A tyrosine on a strand, flanked by loops rich in polar side chains, is the landmark of this site on the NTR domain of mouse secreted frizzled-related protein 2.

The target sequence is: CEACKTKNEDDNDIMETLCKNDFALKIKVKEITYINRDTKIILETKSKTIYKLNGVSERDLKKSVLWLKDSLQCTCEEMNDINAPYLVMGQKQGGELVITSVKRWQKGQREFKRISRSIRKLQC

The starting design, a 75-residue helical minibinder, is: NRRRRQFRVLARYARSMAEHVIELGITDRDEMRAIVAVIERDARTVRRMGPPDDPLQIRIAGLLAELRRQLAALN

The predicted pose of the binder on its target:
């Protein structure tokens, strides 16, 4: 899964990723279910922090569902810890919220401070 | 009981994947082999995380046995 691959990103890469995606959220995983060739990720409803929404409505978020598409031949080991928060970014595709990037949230990590700064300065 | 909840989430995921793969009726031998390898890896993780006699562990083992039979039939 491309979304679950570890990446080293600088500030320009972070801004490019934010601009390509329709949402950026800090979430916790409640349940993981495999359906057909995809993985359905059910989110904890009370643990969402919204960093970006573009074309993504409150109704979309209330469903509390994100998708990993075409995940049959890979496992997203990054998202298997229900006790950890994750930063997820993705796009709205066909009415579904599809994950394109996931990172485990680590307190005090400079990456997440950079993401906050990038969001404030975001111009696409 | 966070540890038990973690085990159940991952075990249900592995079970769901195995069940859906059995239903898909994959006929490509290389594709089926790759998928079975993924499910075997997930099952190993689940075995390390919870009691071996949990019904989910037993169910996953049975589903893997069926998947291996389907893979063998593609030879």
């Amino acid at each position: 899964c491309e979304a679950c691959k570890t990446k080293n990103e600088d500030d320009n890469d972070i801004m490019e990723t934010l601009c390509k995606n329709d949402f950026a959220l800090k979430i916790k995983v409640k349940e993981i279910t495999y359906i057909n060739r995809d993985t359905k990720i059910i989110l904890e409803t009370k643990s969402k922090t919204i960093y970006k929404l573009n074309g993504v409505s409150e109704r979309d978020l209330k469903k509390s569902v994100l998708w990993l598409k075409d995940s049959l031949q890979c496992t997203c080991e990054e998202m298997n810890d229900i006790n950890a928060p994750y930063l997820v970014m993705g796009q709205k595709q066909g009415g579904e919220l599809v994950i394109t990037s996931v990172k485990r949230w680590q307190k005090g990590q400079r990456e997440f401070k950079r993401i906050s700064r990038s969001i404030r300065k975001l111009q696409c | 009981n966070r540890r038990r909840r973690q085990f159940r989430v991952l075990a249900r995921y592995a079970r769901s994947m195995a069940e859906h793969v059995i239903e898909l009726g994959i006929t490509d031998r290389d594709e089926m082999r790759a998928i079975v390898a993924v499910i075997e890896r997930d099952a190993r993780t689940v075995r390390r995380m919870g009691p071996p006699d949990d019904p989910l562990q037993i169910r996953i083992a049975g589903l893997l046995a069926e998947l291996r039979r389907q893979l063998a039939a593609l030879n």

All structures and binding changes here are computer predictions, not laboratory measurements. Each mutant is made from, and compared with, the best design so far, called the working design. Mutations are always in the binder, and target residues are marked as such.

## Positions 16, 20 and 41

The mutations are Ser16 to Asp, His20 to Gln and Arg41 to Glu. On helix 1, Ser16 and His20 hydrogen-bond to the backbone of target Tyr34; on helix 2, Arg41 bonds to target Thr75 and Glu77. The modelled interface deteriorates sharply, leaving no reliable pose. Repulsion between Glu41 and target Glu77 may contribute.

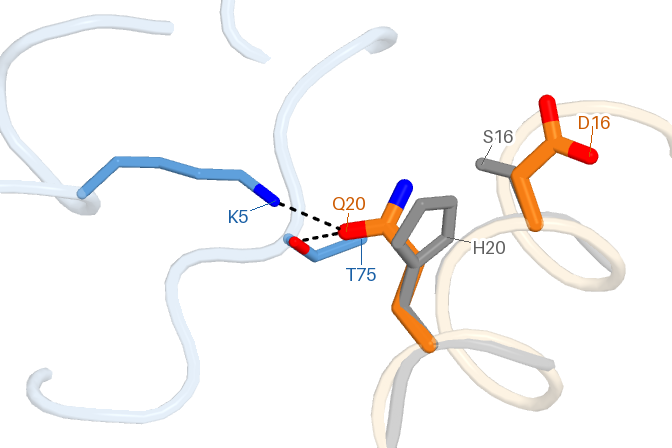
His20 to Gln and Ser16 to Asp, with the old binder overlaid on the new pose: old side chains gray, new ones orange, target Lys5 and Thr75 blue. Here and below, any dashes link polar atoms that lie close in one sampled model; only those that persist from model to model count as bonds in the text.

## Positions 16 and 34

Ser16 to His changes a partner of target Tyr34, while Ala34 to Arg replaces a helix 2 residue with no lasting contact. The predicted effect is strongly positive, and this becomes the working design. His16 rests against target Thr33 and Tyr34, and Arg34 hydrogen-bonds to target Gln73. Either longer side chain could help by spanning a gap.

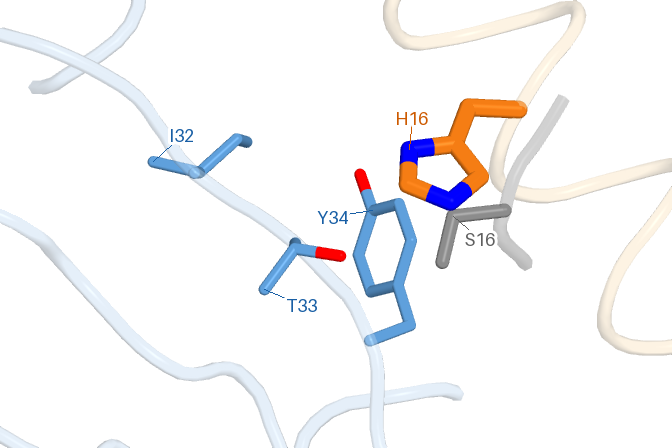
Ser16 to His, with target Ile32, Thr33 and Tyr34.

## Positions 16, 20 and 34

His16 to Ser and Arg34 to Ala undo those changes, while His20 to Gln alters a contact with target Tyr34, Ile35 and Asn36. The combination is predicted to be neutral and is not kept. The pose shifts, Gln20 retains the histidine's contacts, and Ser16 regains its backbone bond. Since the reversions alone would restore the starting design, glutamine apparently compensates.

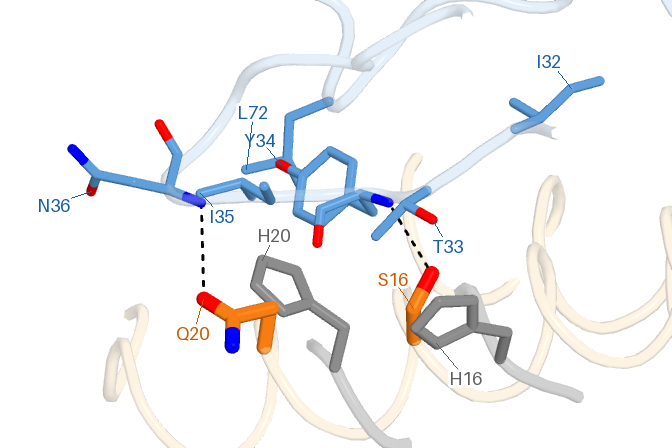
His20 to Gln and His16 to Ser, with target Ile32 through Asn36 and Leu72.

## Position 10

Leu10 to Pro changes a helix 1 residue lying against target Asn80. It is predicted to impair binding, so leucine stays. Proline still touches that asparagine, which suggests that the cost is strain in the helix, where it cannot donate a backbone hydrogen bond.

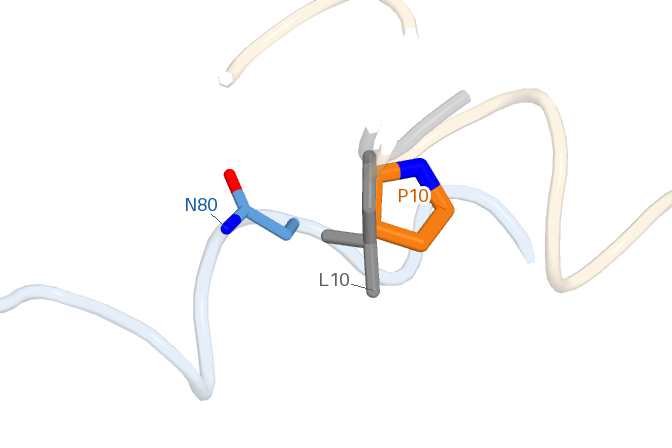
Leu10 to Pro, with target Asn80.

## Position 31

Glu31 to Gln neutralizes the helix 2 residue salt-bridged to target Arg37. The predicted effect is strongly negative, and no convincing pose remains. Glutamine is nearly the same size, so the charge is probably what matters.

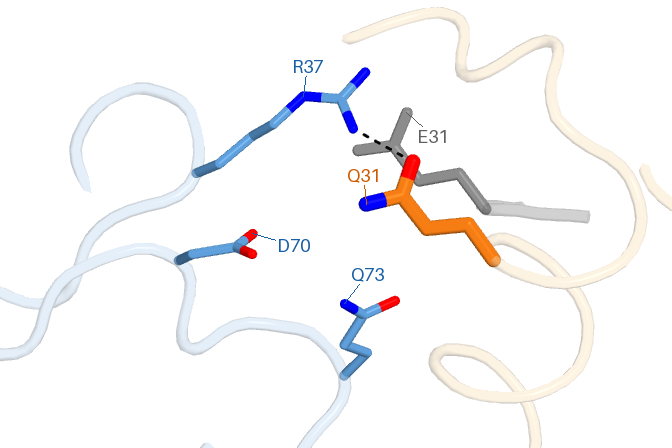
Glu31 to Gln, with target Arg37, Asp70 and Gln73.

## Position 13

Tyr13 to Arg replaces a helix 1 ring that touches target Ile32 and bonds to its backbone. The modelled interface improves, and the arginine is carried forward. It still meets target Ile32 but hydrogen-bonds to the backbone of target Met79. A long, flexible donor seems well suited to reaching that loop.

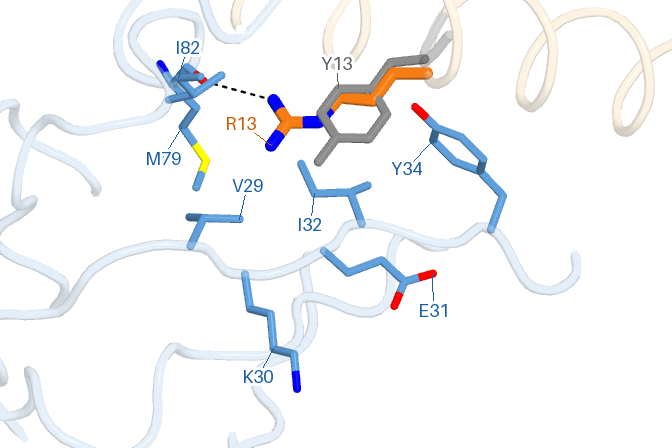
Tyr13 to Arg, with target Ile32, Tyr34, Met79 and Ile82.

## Positions 9 and 41

Val9 to Ser and Arg41 to Tyr alter contacts with target Ile82 and Thr75, respectively. The predicted effect is negligible, and neither is kept. Both contacts survive, and Tyr41 adds a hydrogen bond to target Glu77 without evident net benefit.

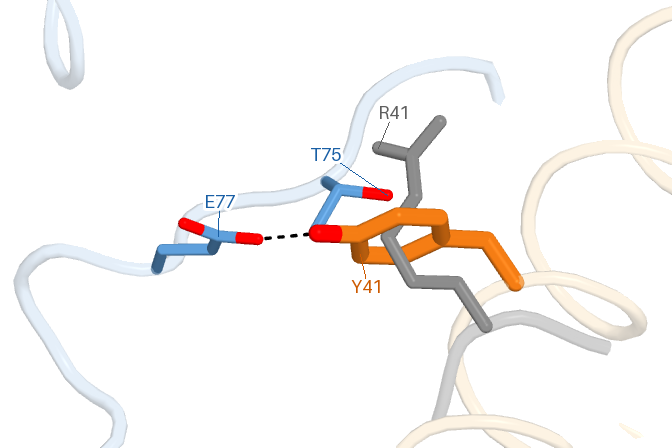
Arg41 to Tyr, with target Thr75 and Glu77.

## Positions 17, 23 and 42

This mutant combines Met17 to Lys, Glu23 to Gln and Asp42 to Glu. On helix 1, Met17 lies against target Tyr34 and Leu72 and Glu23 has no regular partner; on helix 2, Asp42 grazes target Thr75. The set is predicted to improve binding slightly and joins the working design.

Lys17 preserves the packing and bonds to the backbone of target Cys74, while Glu42 bonds to target Thr75. The lysine's polar tip or the glutamate's extra reach could explain the gain.

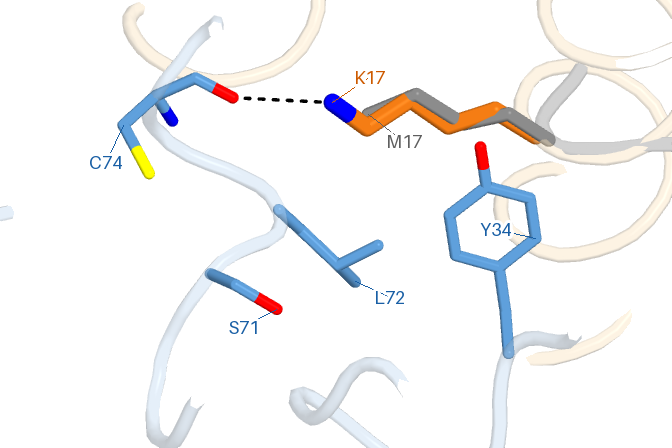
Met17 to Lys, with target Tyr34, Ser71, Leu72 and Cys74.

## Positions 17, 35 and 41

Lys17 to Val replaces that lysine, alongside Ile35 to Phe and Arg41 to Thr. Ile35 sits against target Leu72 and Gln73, while Arg41 only brushes the target. Together they are predicted to be highly deleterious. The bond to target Cys74 disappears and the binder shifts, perhaps because valine cannot bond and phenylalanine needs more room.

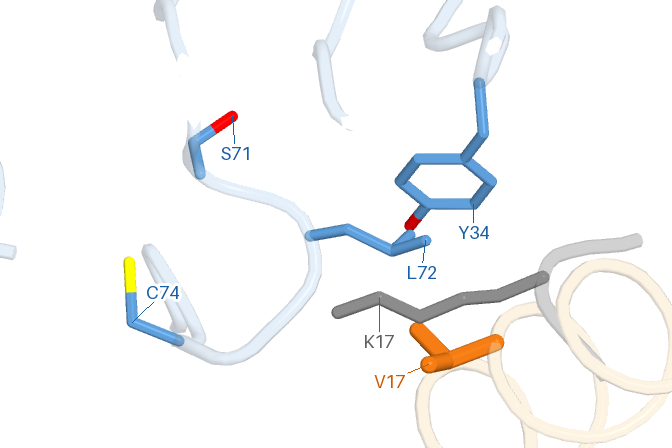
Lys17 to Val, with target Tyr34, Leu72 and Cys74.

## Position 9

Val9 to Thr puts a hydroxyl where helix 1 meets target Ile82. It is predicted to be neutral, and valine stays. Threonine makes only glancing contact, suggesting that tight packing here is dispensable.

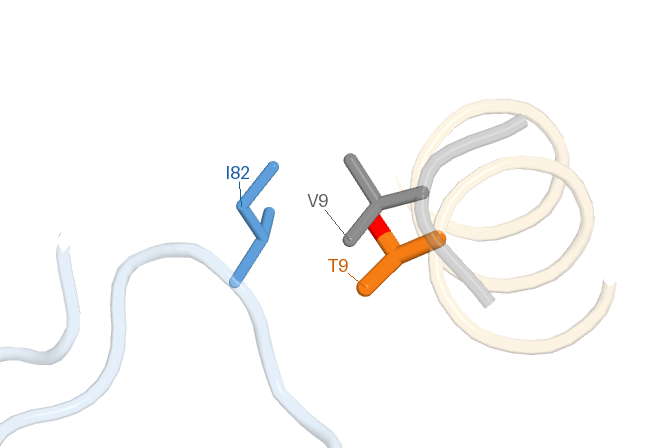
Val9 to Thr, with target Ile82.

## Positions 21, 31 and 42

Val21 to Phe, Glu31 to His and Glu42 to Thr change the partners of target Leu72, Arg37 and Thr75, respectively. The modelled interface deteriorates greatly. His31 hydrogen-bonds to target Arg37 and Gln73, and Thr42 loses touch. The missing salt bridge is a likely cause, as with Gln31.

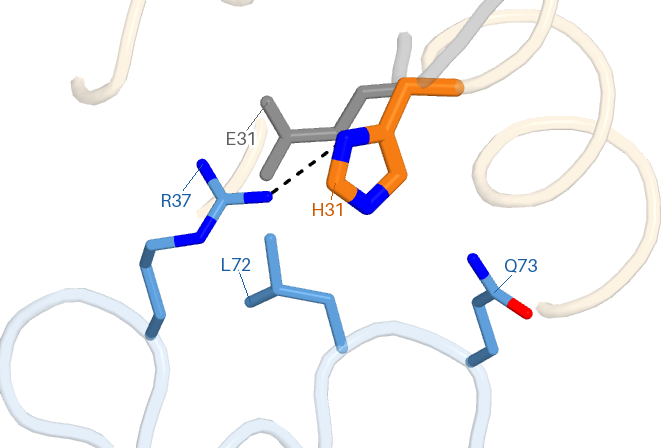
Glu31 to His, with target Arg37, Leu72 and Gln73.

## Positions 24, 38 and 41

Next come Leu24 to His, Val38 to Leu and Arg41 to Leu. Leu24 touches target Asn36, Val38 meets target Gln73 and Cys74, and Arg41 skims target Thr75 and Glu77. The mutant is predicted to impair binding severely. Leu38 additionally reaches target Thr75, but Leu41 has no partner and Arg13 loses its bond to target Met79. Extra bulk at 38 may disturb the fit.

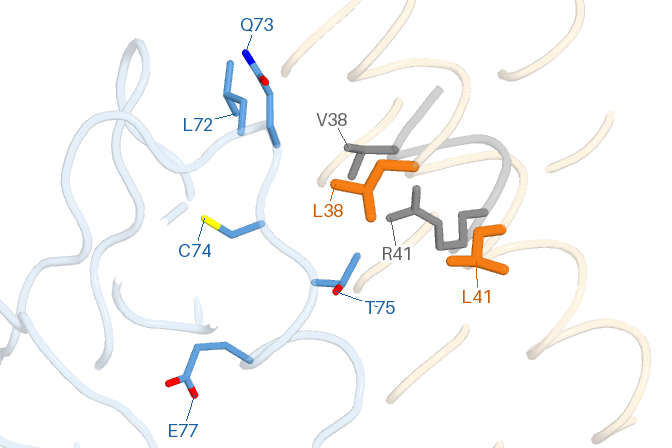
Val38 to Leu and Arg41 to Leu, with target Leu72 through Thr75 and Glu77.

## Positions 13, 16 and 34

Arg13 to Pro, His16 to Gly and Arg34 to Ala replace side chains engaging target Met79, Tyr34 and Gln73, respectively. The predicted effect is strongly negative, with no dependable pose. Besides removing those side chains, the mutations probably destabilize helix 1 through proline and glycine.

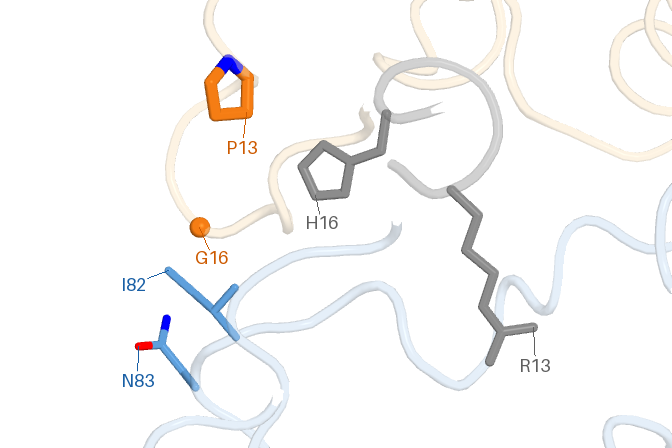
His16 to Gly and Arg13 to Pro, with the old binder overlaid on the new pose and target Ile82 and Asn83 drawn.

## Positions 13, 21 and 31

Arg13 to Leu, Val21 to Phe and Glu31 to Asn affect contacts with target Met79, Leu72 and Arg37, in that order. The modelled interface deteriorates so far that the binder cannot be placed with confidence. Losing the charge at 31 could suffice, and leucine cannot make the arginine's hydrogen bond.

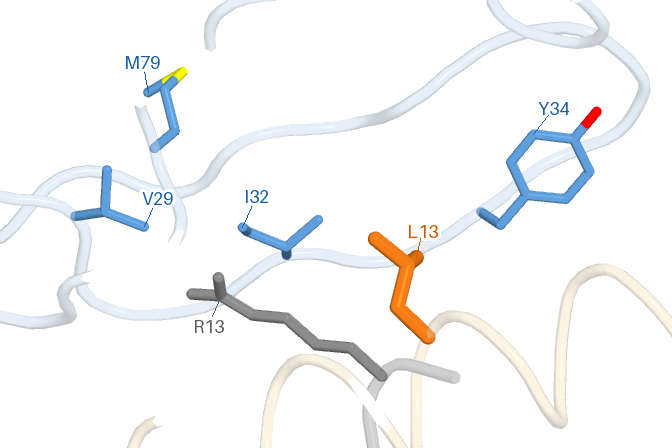
Arg13 to Leu, with target Val29, Ile32, Tyr34 and Met79.

## Positions 10 and 13

Leu10 to Pro changes the neighbor of target Asn80, and Arg13 to Pro that of target Ile32 and Met79. The pair is predicted to be highly deleterious, and no trustworthy pose emerges. Prolines a turn apart probably break helix 1.

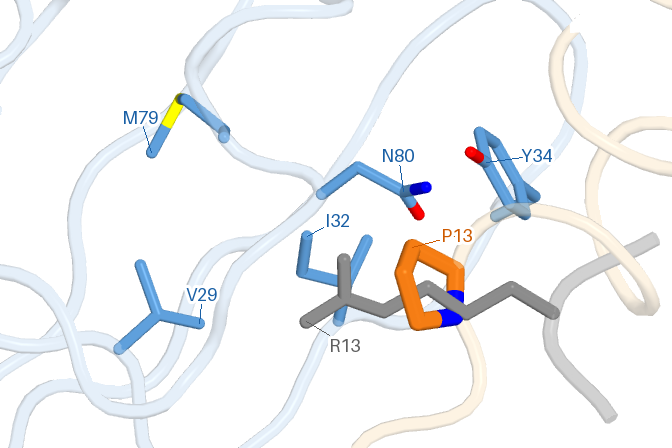
Arg13 to Pro, with target Ile32, Met79 and Asn80.

## Positions 12, 20 and 59

Here the mutations are Arg12 to Gln, His20 to Val and, on helix 3, Arg59 to Glu. Neither arginine has a steady target partner, whereas His20 touches target Tyr34, Ile35 and Leu72 and bonds to the backbone of target Asn36. The modelled interface improves slightly, and all three are kept. Val20 retains only target Tyr34, so the contacts do not readily explain the gain.

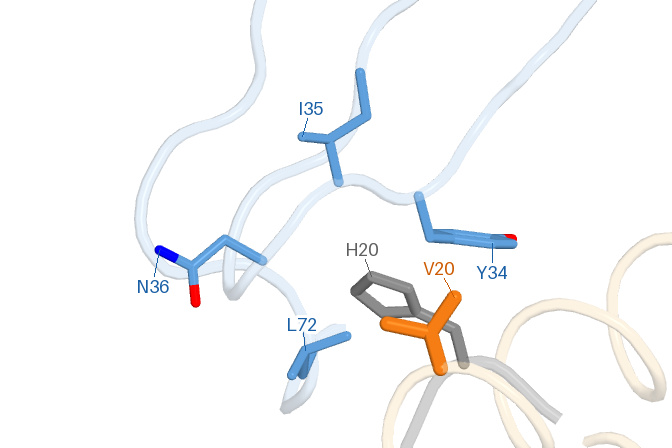
His20 to Val, with target Tyr34, Ile35, Asn36 and Leu72.

## Position 24

Leu24 to Gln makes the helix 1 contact with target Asn36 polar. It is predicted to be neutral and is not adopted. Glutamine keeps the contact, so a hydrophobic side chain seems unnecessary.

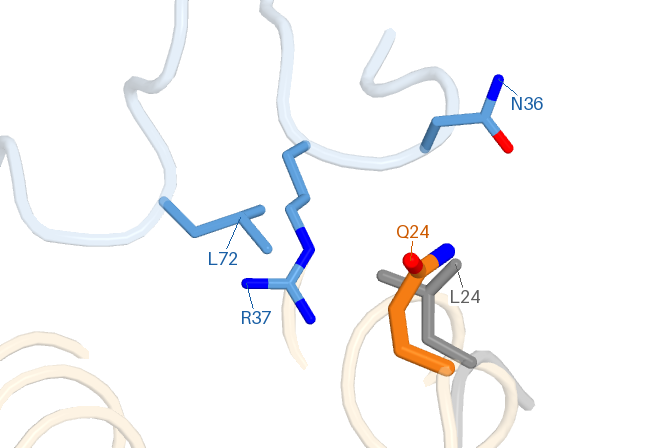
Leu24 to Gln, with target Asn36, Arg37 and Leu72.

## Positions 2, 6 and 16

Arg2 to Leu, Gln6 to Asn and His16 to Ile all lie on helix 1. Arg2 pairs with target Asp81, Gln6 bonds to the backbone of target Asn80, and His16 meets target Thr33 and Tyr34. Predicted binding is essentially unchanged, and the working design stands. Leu2 touches target Asn83, Asn6 keeps the backbone bond and adds one to target Ile82, and Ile16 still meets target Tyr34. These contacts may offset the lost salt bridge.

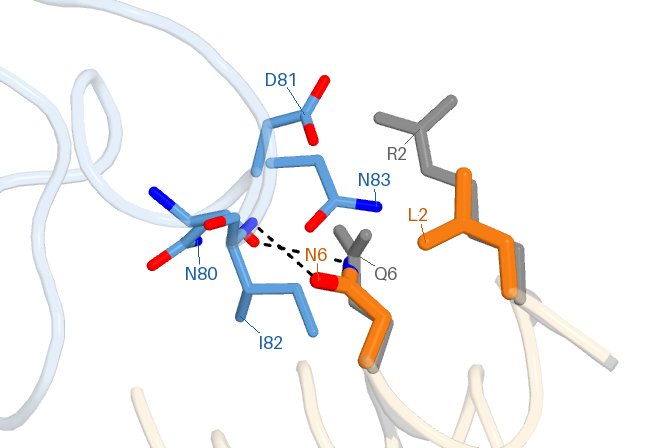
Gln6 to Asn and Arg2 to Leu, with target Asn80 through Asn83.

## Positions 9, 26 and 34

Val9 to Ile accompanies Ile26 to Glu and Arg34 to Tyr. Val9 touches target Ile82, the loop residue Ile26 grazes target Arg37, and Arg34 bonds to target Gln73. The mutant is predicted to impair binding greatly. Target Arg37 now pairs with Glu26 instead of Glu31, and Tyr34 of the binder lacks the arginine's hydrogen bond. Diverting the salt bridge may be the main cost.

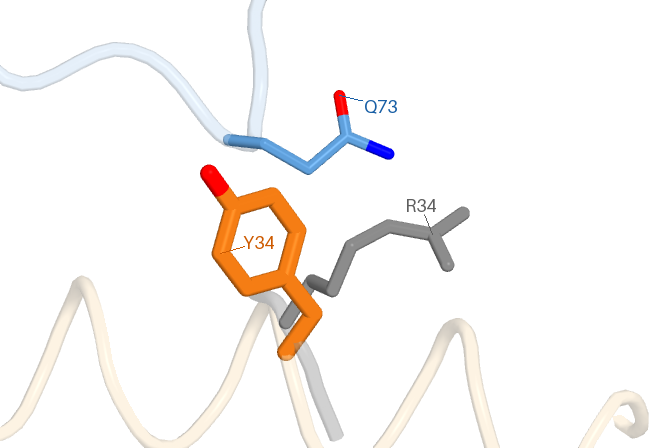
Arg34 to Tyr, with target Gln73.

## The resulting design

The best design overall is the one that gained Gln12, Val20 and Glu59, on top of Arg13, His16, Lys17, Gln23, Arg34 and Glu42. Its modelled interface is confidently placed and greatly improved over the start.

Its sequence is: NRRRRQFRVLAQRARHKAEVVIQLGITDRDEMRRIVAVIEREARTVRRMGPPDDPLQIEIAGLLAELRRQLAALN

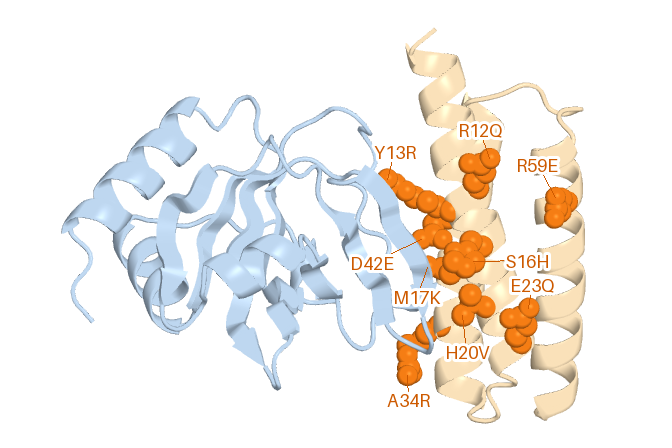
The final complex, with the target pale blue, the binder pale orange and side chains that differ from the start as orange spheres.

The predictions most clearly favor glutamate at binder position 31, paired with target Arg37, and arginine at 13, reaching the backbone of target Met79. From combined mutations, and so less certainly, they favor His16 against target Tyr34 and long hydrogen-bonding side chains at 17, 34 and 42 along target Gln73 to Thr75.

Binder positions 2, 6, 9, 16, 20, 24 and 41 tolerate some variation. Modest hydrophobic residues look safest at 21, 35 and 38, although larger ones appear only alongside other mutations. The predictions disfavor proline in helix 1 and changes that remove or divert the Glu31 salt bridge.